Shaping a minibinder against a bacterial ribosomal subunit interface protein

The binder covers a patch of the bacterial ribosomal subunit interface protein where a loop runs into a helix, next to short stretches of strand and the start of another helix. Hydrophobic side chains lie there among charged and polar ones. Every structure and outcome that follows is computed, and none is measured in the lab.

The target sequence is: MQIIVSGSRLVEFPEIEAYAREKVSKLSKYSSKIENIRVRLISEKSHRNEQHNSFCEIALDLPGKNLEVKDSENSMDKAIDKAVERMKRALVKYKEKSVSKKHKEGTFARKKT

The starting binder, 91 residues long, is: MNEEQRKLVEEAMEKLKGMNPKERVQEAMRLFALYRDEPEKRKALKEILRRFKEEYPEDFDNMAAFDFGGMFSPKLVKRIKREMEEIINEQ

Computed backbone of the complex, before any changes:
Amino acid sequence: MQIIVSGSRLVEFPEIEAYAREKVSKLSKYSSKIENIRVRLISEKSHRNEQHNSFCEIALDLPGKNLEVKDSENSMDKAIDKAVERMKRALVKYKEKSVSKKHKEGTFARKKT
Amino acid sequence: MNEEQRKLVEEAMEKLKGMNPKERVQEAMRLFALYRDEPEKRKALKEILRRFKEEYPEDFDNMAAFDFGGMFSPKLVKRIKREMEEIINEQ
């Protein structure tokens, strides 16, 4: 499983890259079939207000499928946490869809009745 | 420490000297991230963190109070501070 973290400010903030690698590596608990994880971290400059926009995009490469999520928060570590949780849920749904597809042949016949 | 490790320490401490409190905390966290998993730099990191805490105790104690422009939450900074303390105290 390969993890690639990219972003415009990672040289300045290597601890955020390390945090992202730590958190996304745990996605392997939800699927042994993950081939690649790509993480893109986007930080927008503070405006004159106190708000700051931090975005985390996660893409997983699975056999025959890609899963992608994006989330944002007021800090980069929170954006990472939120995106990882969203990807966890997407992996659960992906696995449920695969199981449901195996049962669907019988279920589809019953719908006619 | 060998001569290269001593150079890393002196370069880091000279750089910190020219910084404000928030900049020093950010630089300490940056060096922590870069050096923590580098065996050749681990002794230098320990000495840098020890001197940072000794020479700038208010900066160290108040690390999580700084605003890092949306890069770090206080929770992550508190975790980093605890991990720095573990390195300072390891034997």

The binder's second helix rests on target Phe13, Pro14 and Glu15. A binder loop, from Gly69 to Ser73, covers target Phe13, Ile16 and Met76 and makes several hydrogen bonds, while the fifth helix reaches target Tyr19 and Glu22. Each round makes substitutions in the parent, meaning the best binder so far.

Does Q26V/M71Y improve binding to the target? No, it is predicted to make binding worse. Binder Val26, in the second helix, touches target Phe13 as the glutamine does. In the loop, Tyr71 adds hydrogen bonds to target Ser8 and contact with Ser43, but lacks the methionine's contact with Ile16. New hydrogen bonds do not guarantee a gain, though either substitution could be responsible for the loss.

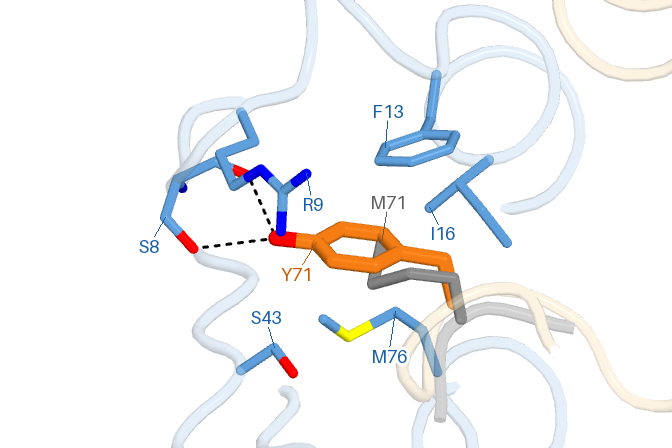
M71Y is shown near target Ser8, Phe13, Ile16 and Met76, with the old side chain gray, the new one orange and target residues blue. In every panel, a dashed line is a polar contact in that particular model; the text follows the consensus of the predictions, so the two can differ.

Does R30V/L34I send predicted binding up, send it down or leave it flat? Down, and sharply. Both original helix residues lie against target Pro14; Val30 still does, but Ile34 has no lasting contact. Valine and isoleucine branch close to the backbone and suit helices less well, which may add to the cost.

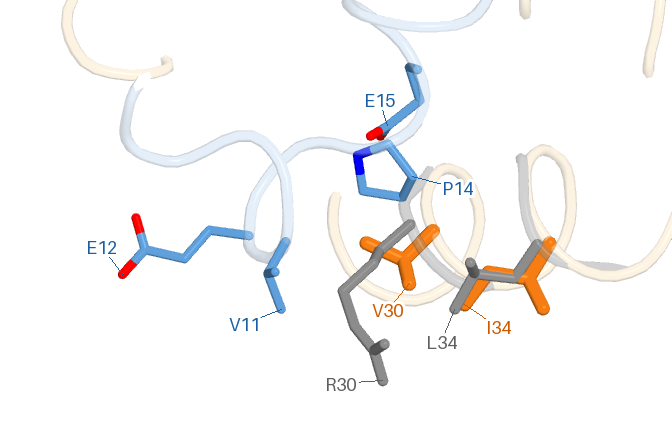
R30V/L34I is shown beside target Val11, Glu12, Pro14 and Glu15.

What would you expect L34W/G69M to do to complex formation? It is predicted to be disfavored. Binder Trp34 still meets target Pro14, and Met69 keeps the backbone hydrogen bond to target His52. Binder Gln26 and Arg30 even gain hydrogen bonds to the backbone of target Glu12, so the contacts do not explain the decline.

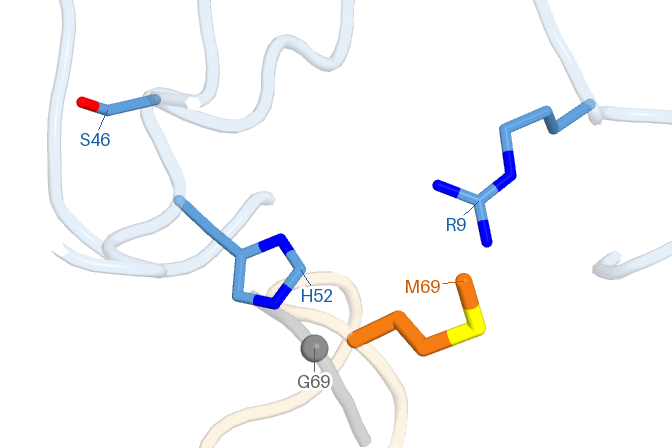
G69M is shown with target Arg9, Ser46 and His52.

Does A33N/M71N help the binder hold its target? No, predicted binding is far worse. In the parent, Ala33 fits against target Pro14 and Glu15, and Met71 against target Phe13, Ile16 and Met76. The variant cannot be placed reliably, so its contacts are unknown. Polar asparagine is plausibly a poor replacement at these packing positions.

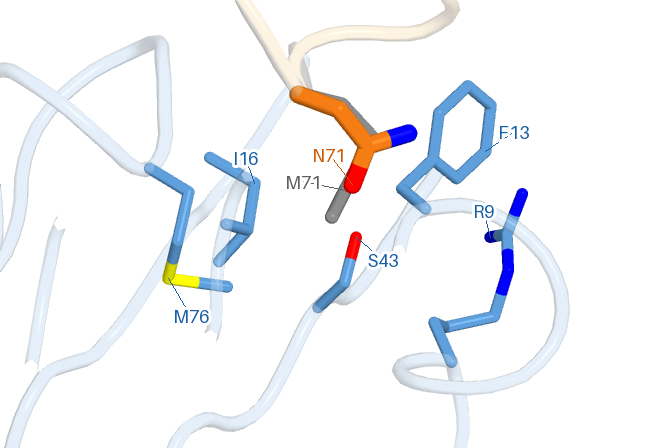
M71N is shown among target Phe13, Ile16 and Met76.

Up, down or flat: where does A33Y/M71R take binding? Far down, in the prediction. Again no dependable arrangement of the complex emerges. Tyrosine may crowd the helix against target Pro14, and arginine would bring a charge to the hydrophobic patch that binder Met71 covers, but the two effects cannot be separated.

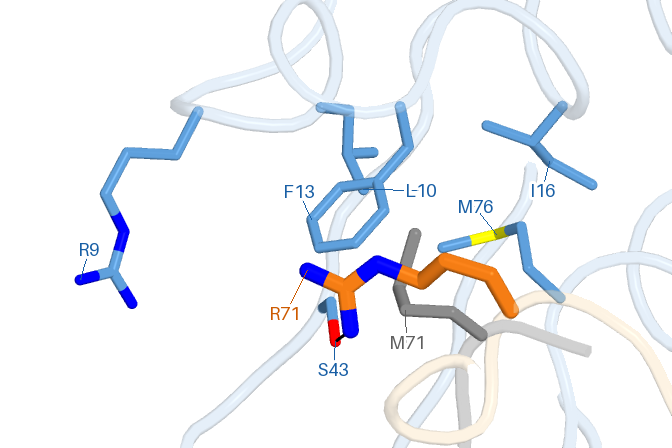
M71R is shown with target Arg9, Phe13, Ile16 and Met76.

How should S73H affect formation of the complex? It is predicted to be strongly disfavored. Binder Ser73 hydrogen bonds to target Asp77 through both backbone and side chain. His73 keeps the backbone bond and the contact with target Lys78, but loses the side-chain bond. This lone substitution suggests that a small hydroxyl meets the aspartate in a way the larger ring cannot.

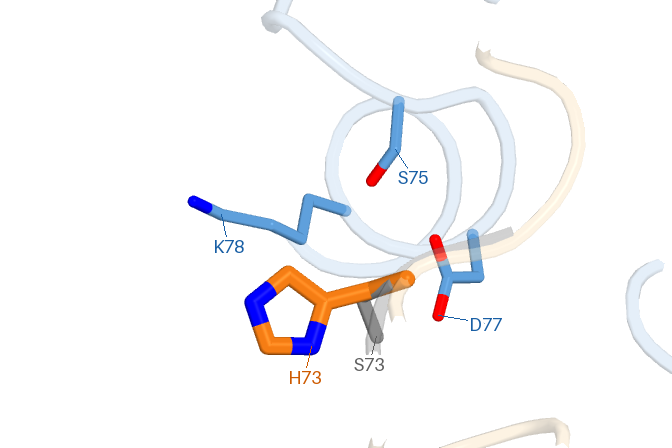
S73H is shown beside target Ser75, Asp77 and Lys78.

Is binding improved by Q26M/M71L? No, it is expected to weaken. Binder Met26 retains contact with target Phe13, but Leu71 touches only Phe13, giving up target Ile16 and Met76. Binder Phe72 also loses target Phe13, and binder Ile80 loses target Glu15. Reach may matter at position 71 as well as hydrophobicity, although Met26 could share the blame.

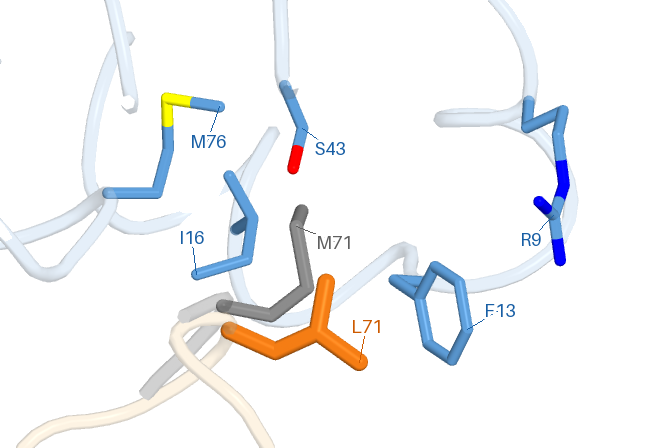
M71L is shown among target Phe13, Ile16 and Met76.

Which way, if any, does Q26K move predicted binding? Up. Binder Lys26 keeps the contact with target Phe13 and adds packing and a salt bridge with target Glu12, while binder Phe68 also comes to rest on Phe13. Lysine seems to suit this spot because its hydrocarbon stem can lie along a ring while its charged tip meets an acid. This variant replaces the starting design as the parent.

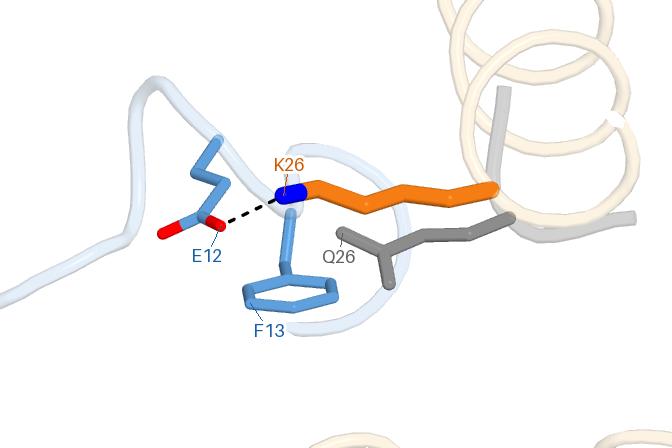
Q26K is shown with target Glu12 and Phe13.

What do you predict for the complex with M29A/A33V? Its formation is computed to be much less favorable. Binder Met29 has no stable target contact, and Ala29 only grazes target Glu15. Val33 touches target Pro14 and Glu15 just as alanine does. The contacts offer little explanation; valine may be too bulky here, or the methionine may support the binder's own fold.

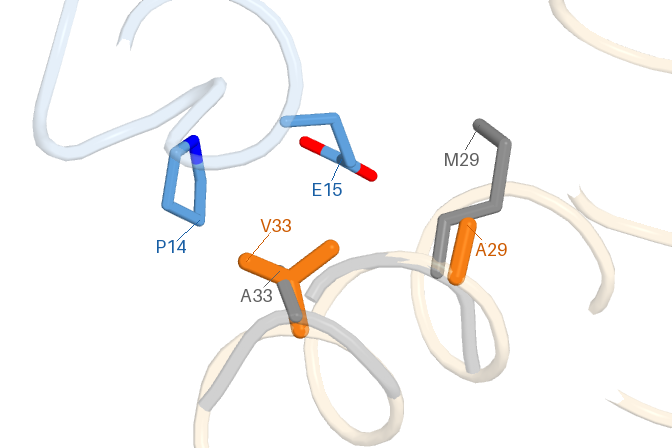
M29A/A33V is shown beside target Pro14 and Glu15.

Does D67Y/G69D strengthen binding? Yes, it is predicted to. In the binder loop, Asp67 only brushes target His52, whereas Tyr67 hydrogen bonds to that residue's backbone and lies against target Gln51. Binder Gly69, whose backbone bonds to target Ser43 in this parent, becomes an aspartate that touches target Arg9 and His52 and forms a salt bridge with the arginine. Both substitutions are carried forward.

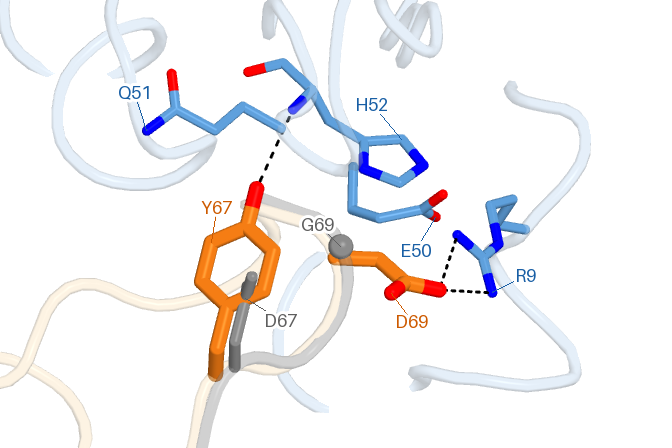
D67Y/G69D is shown with target Arg9, Glu50, Gln51 and His52.

With D69G, does modelled binding rise, fall or stay level? It falls steeply. Restoring glycine removes the salt bridge to target Arg9 and leaves only glancing contacts, and binder Tyr67 loses its hydrogen bond to the backbone of target His52. This isolates Asp69 as important in the parent, probably because it both pairs with a charge and steadies the loop.

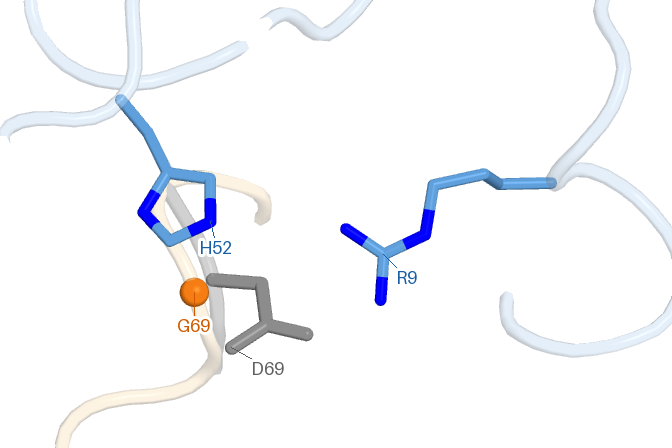
D69G is shown beside target Arg9 and His52.

How would complex formation respond to M29A/D69G? It is predicted to be heavily disfavored. Binder position 29 now touches target Glu15 with either side chain. Gly69 again gives up target Arg9, and binder Tyr67 again loses its hydrogen bond. Removing Asp69 could account for the whole result, so little is learned about Met29.

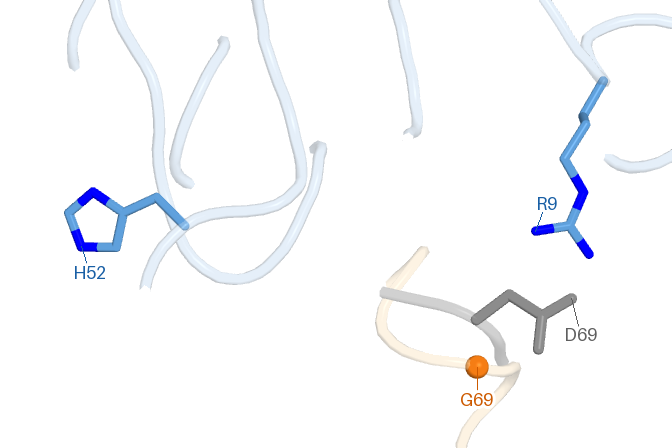
D69G, from the M29A/D69G pair, is shown with target Arg9 and His52.

Does R30Y/F72M improve binding? No, the prediction is roughly neutral, and the parent stays. Binder Tyr30 preserves the arginine's contact with target Pro14 and its backbone hydrogen bond to Glu15. Binder Met72 covers target Phe13, Glu15 and Ile16 as phenylalanine does. Both positions appear to accept another large side chain that does the same job.

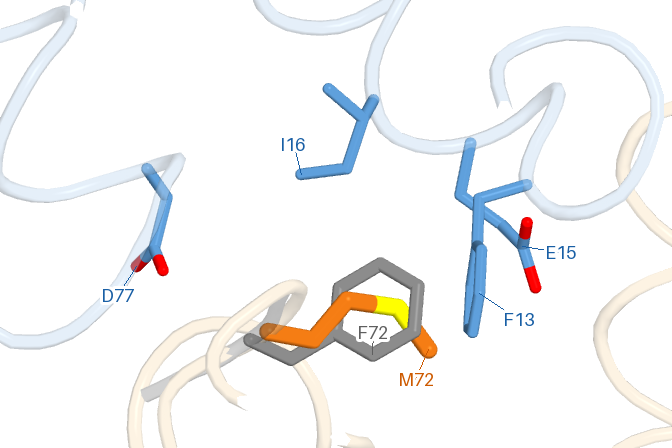
F72M is shown among target Phe13, Glu15, Ile16 and Asp77.

Is predicted binding up, down or flat with K26Q/F72H? About flat, so neither substitution is kept. Binder Gln26 gives up the salt bridge to target Glu12, while His72 keeps the phenylalanine's contacts and adds a hydrogen bond to target Glu15. Since Lys26 helps on its own in an earlier round, a gain at 72 may offset its removal, or the lysine may matter less in this parent.

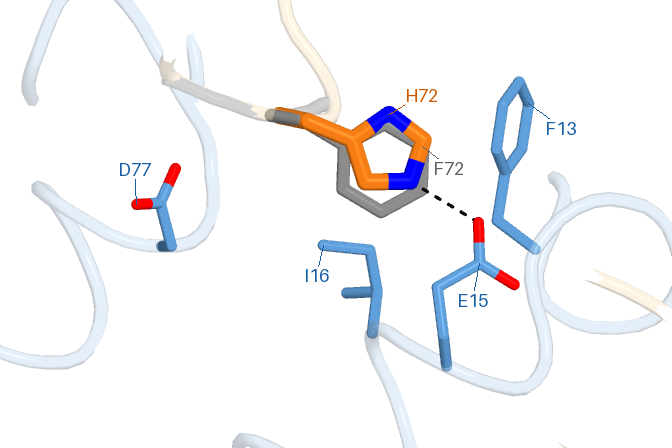
F72H is shown with target Phe13, Glu15, Ile16 and Asp77.

What is your forecast for complex formation with A33Y/D69E? It is predicted to be far less favorable. Binder Tyr33 lies on target Glu15 and Ala18, leaving Pro14, which binder Leu34 also loses. Binder Lys26 switches its salt bridge from target Glu12 to Glu15, suggesting that the helix is displaced. Binder Glu69 still pairs with target Arg9 but comes close to the like charge of target Glu12, so either substitution could hurt.

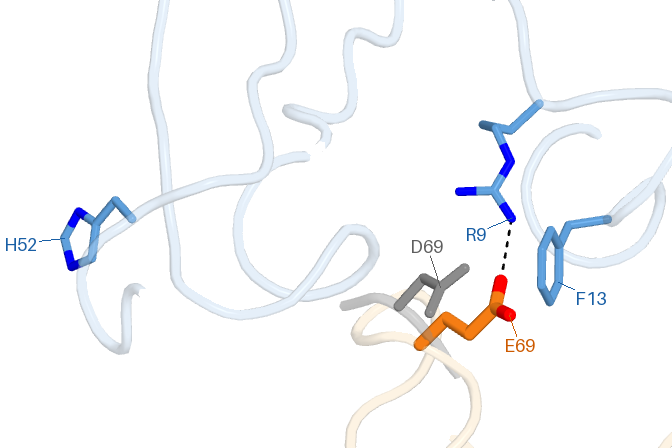
D69E is shown beside target Arg9, Phe13 and His52.

Does G70I/L76V make for tighter binding? No, binding is predicted to be much worse, and the binder has no trustworthy placement. In the parent, the backbone of Gly70 hydrogen bonds to target Ser54 and Met76, a close approach that may leave no room for isoleucine. Shortening binder Leu76, in the fifth helix, could also cost its packing against target Tyr19 and Asp77.

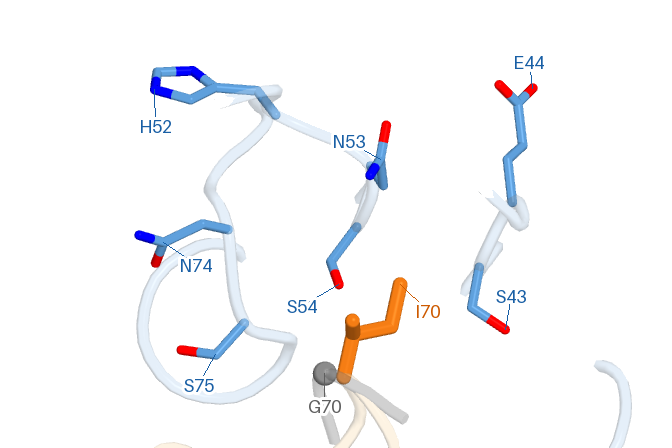
G70I is shown with target His52, Ser54, Asn74 and Ser75.

Does M71Y/F72Y move computed binding up, down or not at all? Up, and this variant becomes the parent. Binder Tyr71 keeps all of the methionine's partners, reaches target Ser43 and hydrogen bonds to the side chain and backbone of target Ser8. Binder Tyr72 retains its packing and bonds to the backbones of target Phe13 and Glu15. M71Y also appears in the losing first round, where it lacks contact with target Ile16. The difference may lie in its companion substitution or the altered loop, so neither tyrosine earns sole credit.

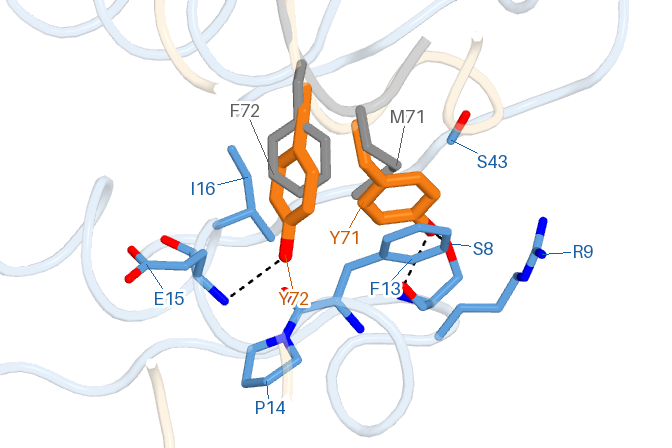
M71Y/F72Y is shown among target Ser8, Phe13, Glu15, Ile16 and Ser43.

What should G70S/I80R do to formation of the complex? It is predicted to be strongly disfavored, and the parent is retained. Binder Arg80 adds a salt bridge to target Glu15, which isoleucine only touches. However, binder Ser70 loses the glycine's hydrogen bonds to target Ser54 and Met76, and binder Tyr67, Asp69 and Tyr72 each lose a hydrogen bond too. The likeliest reading is that even a small side chain at 70 unseats the loop, though Arg80 is not tested alone.

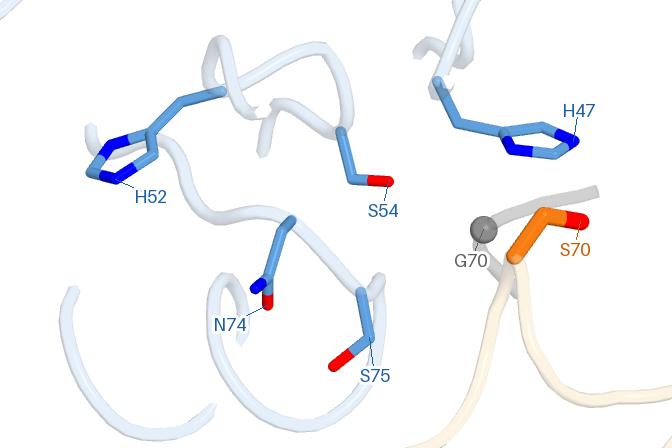
G70S is shown beside target His52, Ser54, Asn74 and Ser75.

The best design overall carries Q26K/D67Y/G69D/M71Y/F72Y. It is predicted to bind far better than the starting design, with a confidently modelled interface.

Its sequence is: MNEEQRKLVEEAMEKLKGMNPKERVKEAMRLFALYRDEPEKRKALKEILRRFKEEYPEDFDNMAAFYFDGYYSPKLVKRIKREMEEIINEQ

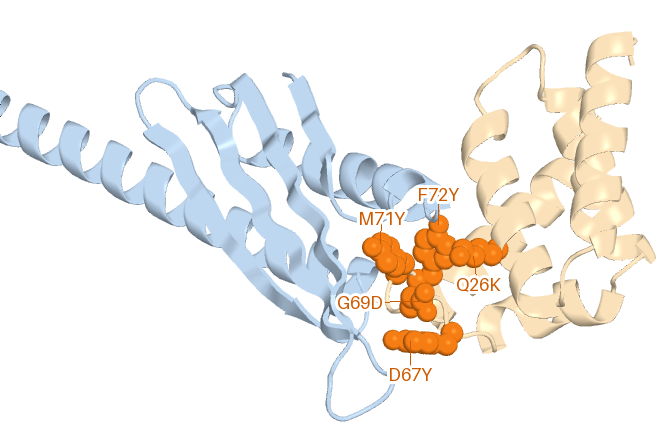
The whole final complex is shown with the target pale blue, the binder pale orange and the side chains that differ from the start as orange spheres.

The predictions favor a binder whose loop lies close against this target. They prefer aspartate at binder position 69 to pair with target Arg9, glycine at 70 for backbone bonds to target Ser54 and Met76, and serine at 73 for target Asp77. At 71 and 72 they favor large side chains that cover target Phe13 and Ile16, with the best result from a pair of tyrosines that also make hydrogen bonds. Binder Tyr67 adds contact with target His52, though its separate benefit is unproven.

On the binder's helices, the predictions favor lysine at 26 beside target Glu12, a small alanine at 33 against target Pro14, and keeping the leucines at 34 and 76, while position 30 appears to accept arginine or tyrosine. They argue against removing the acid at 69 or putting histidine at 73. With less certainty, because the evidence comes from paired substitutions, they also argue against any side chain at 70, added bulk at 33, valine or isoleucine along the second helix's contact face, and asparagine, arginine or leucine at 71. New polar contacts tend to be favored when the close fit around them survives.